Q: The target is a CPXCG motif-containing cysteine-rich protein from Gammaproteobacteria, possibly just one domain of it: MDSQSESFDGYLKEKDIECPNCGEIISIIIDQTIKIQEYTEDCSVCCQAMIIRVNLDDEFNQLSISNETDPF

The starting binder is a nanobody, numbered sequentially rather than by an antibody scheme: QVQLVESGGGSAQPGGSLRLSCAVSGSGIRVLIWGWFRQAPGKQRELVARIRRGAPEPNYADSVKGRFTISRDNGWNTVYLQSNSLKPEDSAVYYCNVVLRFPGGTKPEEYWGQGTQVTVSS

This is the structural model for those sequences.
Amino acid sequence: MDSQSESFDGYLKEKDIECPNCGEIISIIIDQTIKIQEYTEDCSVCCQAMIIRVNLDDEFNQLSISNETDPF
Amino acid sequence: QVQLVESGGGSAQPGGSLRLSCAVSGSGIRVLIWGWFRQAPGKQRELVARIRRGAPEPNYADSVKGRFTISRDNGWNTVYLQSNSLKPEDSAVYYCNVVLRFPGGTKPEEYWGQGTQVTVSS
């Protein structure tokens, strides 16, 4: 377990992202035991929904963050 | 401040059931992830079940799939673990775990309960 495990169990990883609605940098938590996941999380600054897509099997695009109106 | 209060542990016969509860309190908190972990003597703490706000399905350890069900109340501040078909190897201290944010916080924080003992007789 690395330094981040002091705050989280060994299956979770903290990742900084840019909110697609307001541009603020916030930290989200990725569950590394689930290879492919999609869920919504409200930005803690602007309160707008973010769609978080994770694909840990994708060598180049493991994380994608979009707003609710973004078709991608 | 954040408090986690676990309850529902105790003794069971093999094949029996227990329902664990964990109430999470704190002013203005928003819980993002709820989890149950367990730790038997001499072993590492292991994930049993986890729910993420906004995700379609819970995640379960293989050893409990089909026997244990994690769920939440409508307020999202209490998490349950319905533990059916209990086996002696399920005996452990069970811990509630949450990841949450305070109002305006950009970093989530993790909290653990004090643990509740589950003992399944052999």

Where do they meet?

A: Mostly along the target's strands, where acidic E14, D31, E41 and D42 mix with hydrophobic L12, I26, I29 and Y39. Loop residues F8 and D9 join in, and all three binder CDRs make contact. Every structure and outcome here is a prediction, with no measurement behind it.

Q: Classify the predicted effect of the binder swap R52I: affinity-enhancing, affinity-reducing or neutral?

A: Affinity-reducing. In CDR2, R52 hydrogen-bonds to the target's I29 backbone and to Y39, and lies against that tyrosine. Isoleucine's side chain cannot make those bonds, which may be why this design has no reliable pose.

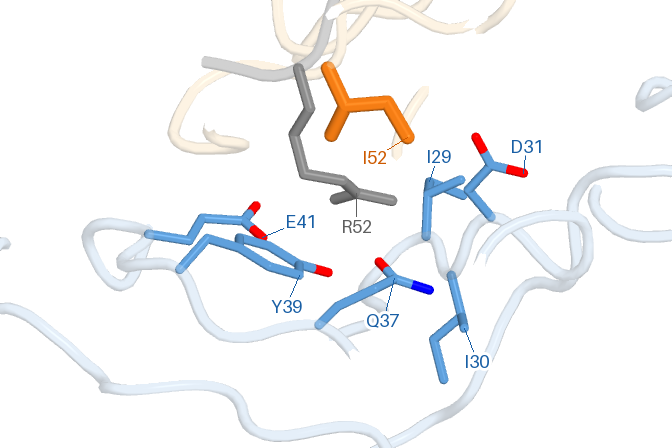
R52I near target I29, D31 and Y39, with the old side chain gray, the new one orange and target residues blue. Dashes in these pictures mark polar contacts in a single prediction; a bond that most other predictions lack is treated as absent in the text.

Q: Is predicted binding lower or higher after G104L with T106F?

A: Lower. In CDR3, G104 grazes the target's S44, while T106 rests on I26 and pairs backbones with S27. Two bulky replacements could disturb that pairing, but the pose is too uncertain to tell.

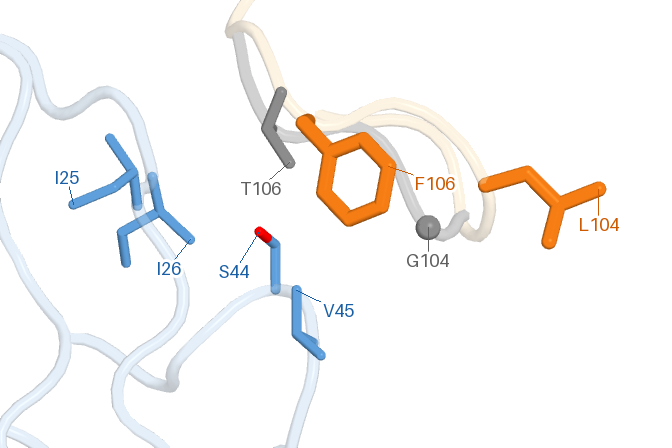
G104L and T106F near target I26, S44 and V45.

Q: So if I introduce R50F, does predicted binding go down?

A: Yes, it drops. R50 in CDR2 forms salt bridges with the target's D9 and D31 and touches L12. Phenylalanine offers those acids no countercharge, a likely cost, though no dependable pose emerges.

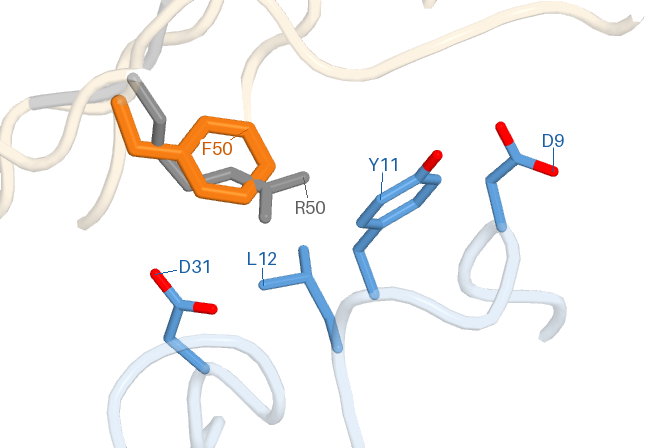
R50F near target D9, L12 and D31.

Q: If G54D and P108D were made, would you expect a stronger or weaker binder?

A: Weaker. G54 in CDR2 skims the target's E38 to T40, and P108 in CDR3 sits against S27 and I29. Adding acids beside an acidic surface, one against hydrophobic I29, is plausibly unfavorable. The new placement is uncertain, and neither swap is isolated.

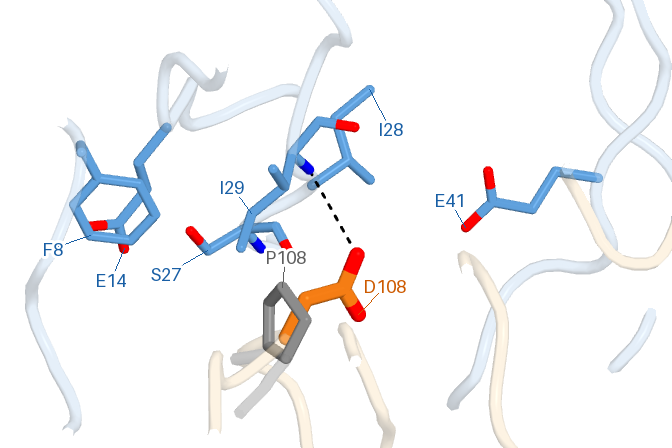
P108D near target F8, S27 and I29.

Q: Say whether G54A with N97G is predicted to hurt or help.

A: Neither. Binder position 54 still only brushes the target's Y39 and T40, and CDR3 position 97 shifts its faint contact from D9 to F8. The target's D9 exchanges its salt bridge with R50 for one with the binder's R45, so gains and losses may cancel. The starting design stays the running best.

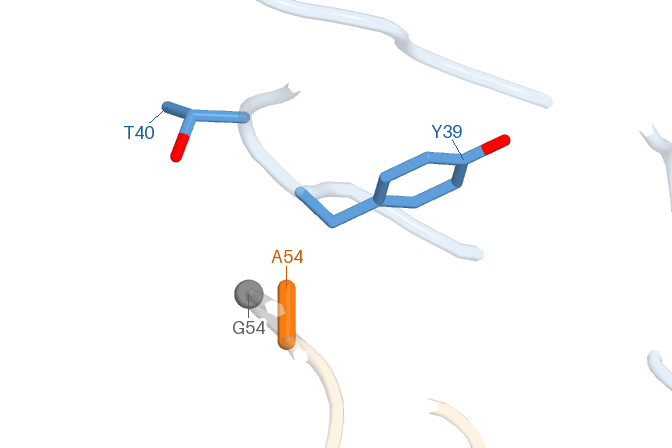
G54A near target Y39 and T40.

Q: How would you classify N59H's predicted effect on affinity?

A: Neutral. N59 in CDR2 hydrogen-bonds to the target's T33 and touches I34. Histidine leans on both without the bond, apparently an even trade, and is not kept.

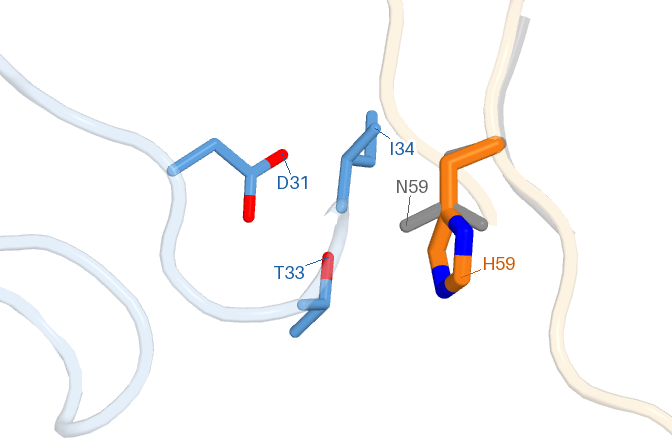
N59H near target D31, T33 and I34.

Q: Is predicted binding lower or higher after E57I with P58T?

A: Higher. Neither CDR2 residue has a steady contact beforehand. Now I57 meets the target's Y39 and T58 grazes I34. The binder's A55 also reaches Y39 and G104 pairs backbones with S44, though N59 leaves I34. Replacing an acid with a hydrophobic group plausibly suits the tyrosine, but the swaps share the credit. Both enter the running best.

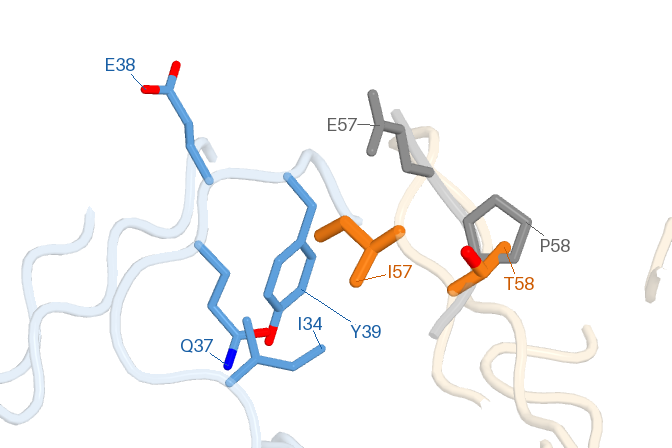
E57I and P58T near target I34, Q37 and Y39.

Q: If I introduce G54E and K107R, does predicted binding go down?

A: No, it holds steady. Arginine in CDR3 keeps lysine's salt bridges with the target's E14 and D16 and its hydrogen bond to S27, so either base seems to serve. E54 rests against the target's T40, replacing glycine's backbone bond there, and the binder's A55 leaves Y39. Neither swap is kept.

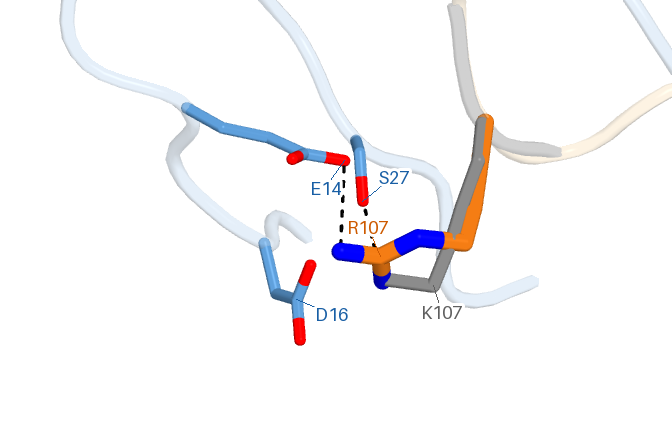
K107R near target E14, D16 and S27.

Q: With R50V, R101V and E110F, would you expect a stronger or weaker binder?

A: Weaker. Position 50 gives up the target's D9 and L12 for Y11. In CDR3, R101 loses its salt bridge with E41 and its bond to the S27 backbone, leaving valine against S44. F110 removes a like charge near D9 and touches F8 and I29, and the binder's R52 picks up E41. Those gains apparently cannot replace two arginines.

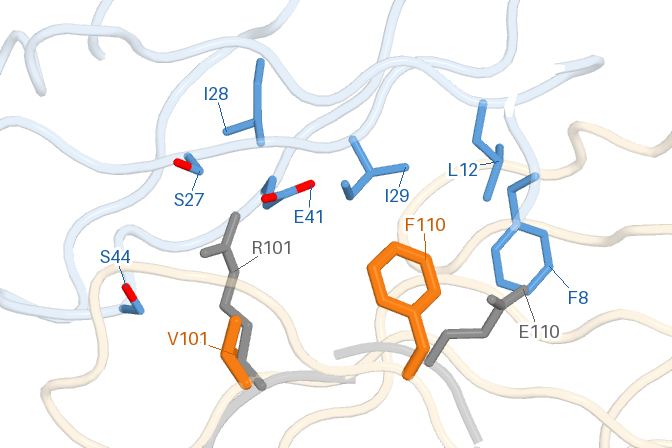
R101V and E110F near target F8, S27, I29, E41 and S44.

Q: Say whether L32R with N59S is predicted to hurt or help.

A: It hurts. L32 in CDR1 lies against the target's E41, and N59 bonds to T33. Arginine might seem suited to E41, yet this design has no trustworthy pose, so the contacts cannot say which swap is responsible.

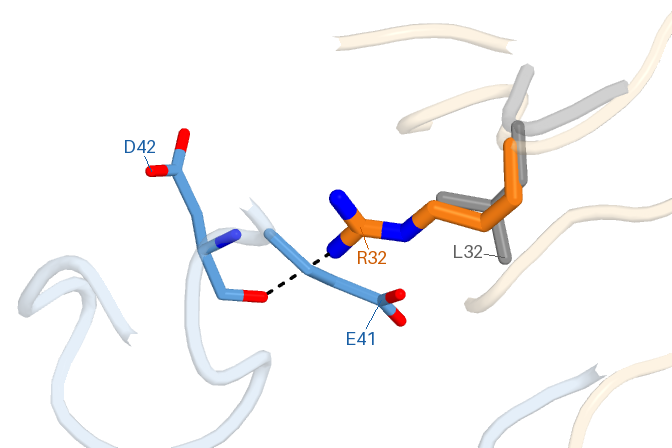
L32R near target E41 and D42.

Q: Classify the predicted effect on affinity of R50L with R52W.

A: Strongly affinity-reducing. This removes both the arginine that pairs with the target's D9 and the one that bonds to I29 and Y39. No reliable pose remains, but the result fits the earlier single swaps: hydrophobic bulk seems a poor substitute at either position.

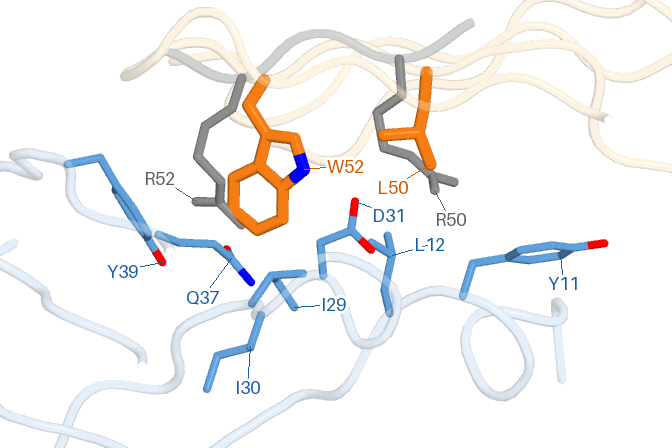
R50L and R52W near target L12, I29, D31 and Y39.

Q: Is predicted binding lower or higher after I33L?

A: Higher. Both side chains at this CDR1 position touch the target's L12 and I29, so the contacts alone don't explain the gain. Leucine branches farther from the backbone and may fit this hydrophobic patch more comfortably. It joins the running best.

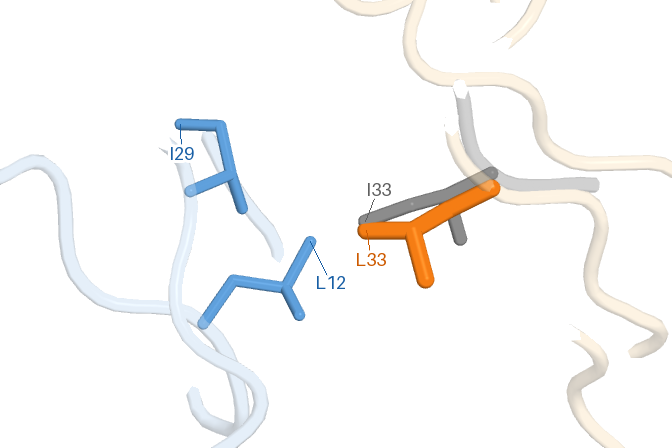
I33L near target L12 and I29.

Q: So if I introduce A55S and P103E, does predicted binding go down?

A: No, it goes up. In CDR2, S55 touches the target's Y39 more lightly than alanine does, and I57 leaves that ring. CDR3 position 103 has no steady contact either way. The binder's N59 gains a hydrogen bond to D31, which may contribute, but the cause is unclear. Both swaps carry forward.

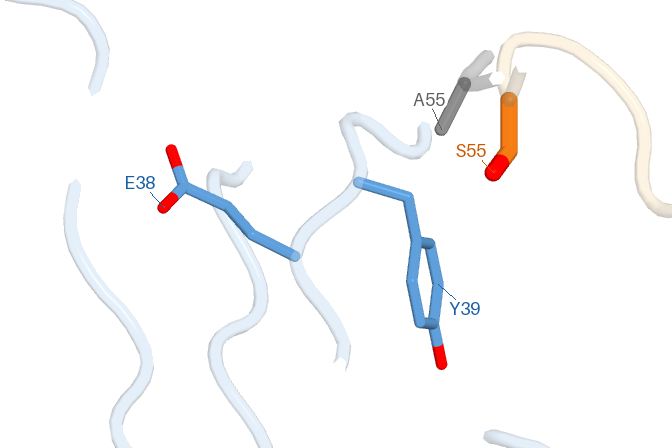
A55S near target E38 and Y39.

Q: If V31P, W34L and G105S were made, would you expect a stronger or weaker binder?

A: Stronger. CDR1 positions 31 and 34 have no steady target contact before or after, and S105 in CDR3 keeps glycine's backbone bond to the target's S44. Elsewhere, the binder's L47 gains a backbone bond to Y11, G54 pairs backbones with T40, and E110 settles against D9. The effect may be indirect, through loop shape. All three enter the running best.

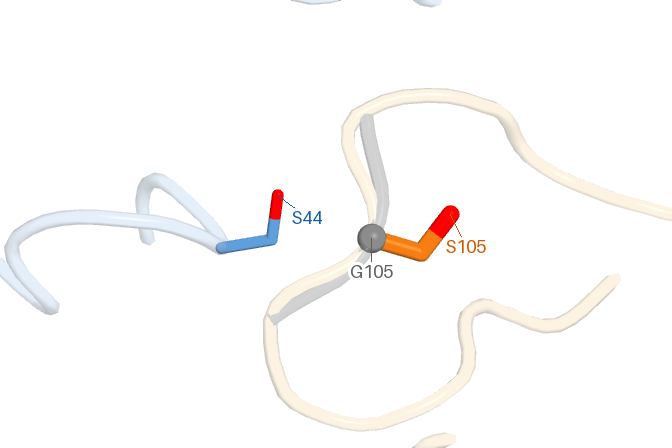
G105S near target S44.

Q: Say whether S55G with T58P is predicted to hurt or help.

A: It hurts. S55 grazes the target's E38 and Y39, glycine only Y39, and position 58 has no steady contact either way. However, the binder's L47 loses its bond to Y11 and I57 leaves Q37. Glycine's flexibility and proline's constraint may reshape CDR2.

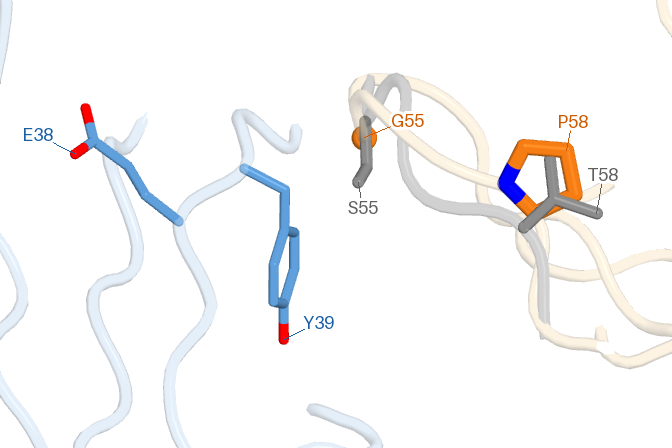
S55G and T58P near target E38 and Y39.

Q: Classify the predicted effect on affinity of R101S with P108M.

A: Strongly affinity-reducing. Serine only brushes the target's S44, giving up arginine's links to E41 and the S27 backbone. Methionine keeps proline's contacts with S27 and I29 but loses F8. The binder's K107 also lets go of E14 and S27, and L47 of Y11. Although R52 picks up E41, the pair seems to loosen CDR3's wider network.

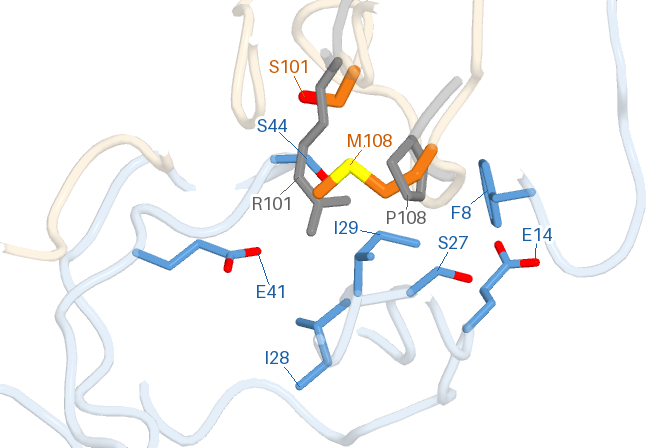
R101S and P108M near target F8, E14, S27, I29 and E41.

Q: Is predicted binding lower or higher after L33F?

A: Much lower. In the running best, L33 touches the target's I29. Phenylalanine reaches L12 as well, but the binder's L32 loses E41 and E110 stops resting against D9. The ring may be too large, displacing other contacts to make room.

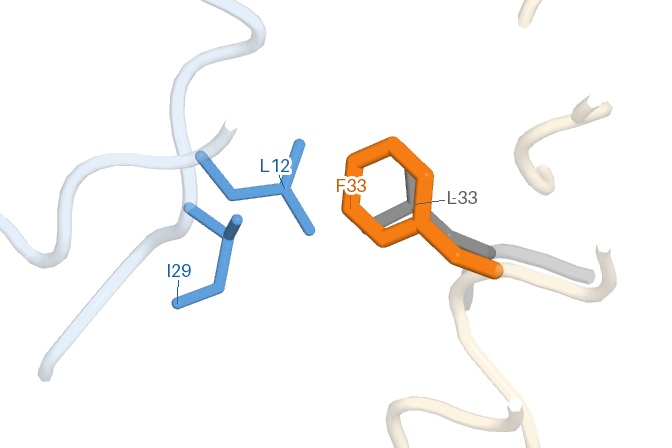
L33F near target L12 and I29.

Q: Which design is best overall?

A: The one carrying V31P, I33L, W34L, A55S, E57I, P58T, P103E and G105S. It is predicted to bind far better than the start, with moderate confidence in the interface.

Its sequence is: QVQLVESGGGSAQPGGSLRLSCAVSGSGIRPLLLGWFRQAPGKQRELVARIRRGSPITNYADSVKGRFTISRDNGWNTVYLQSNSLKPEDSAVYYCNVVLRFEGSTKPEEYWGQGTQVTVSS

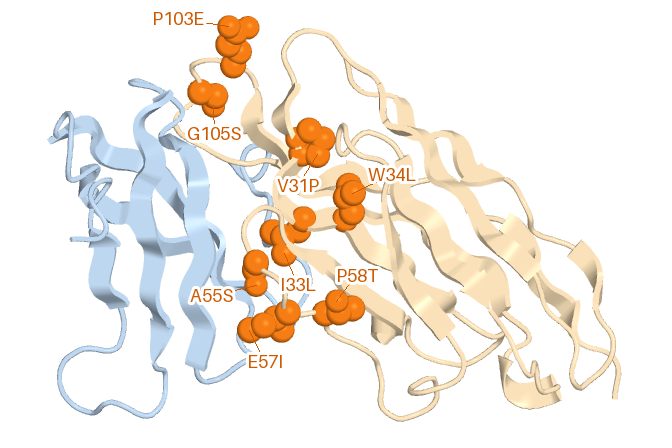
The final complex, with the target pale blue, the binder pale orange and side chains that differ from the start as orange spheres.

Q: What does this target want from a binder?

A: The predictions favor positive side chains that meet its acids and donate hydrogen bonds: binder R50 at the target's D9, R52 at Y39 and the I29 backbone, R101 at E41 and S27, and lysine or arginine at 107 beside E14 and D16. The evidence is cleanest for R50 and R52, each changed alone.

They also favor modest hydrophobic side chains, with leucine at binder position 33 against the target's I29, P108 against F8 and I29, and I57 beside I34 and Q37. Backbone bonds from binder T106 to S27 and G54 to T40 complete the best design's interface.

They disfavor hydrophobic replacements for those arginines and a phenylalanine at 33. On the weaker evidence of combined swaps, they also disfavor bulk at 104 and 106, replacing P108, and arginine at 32.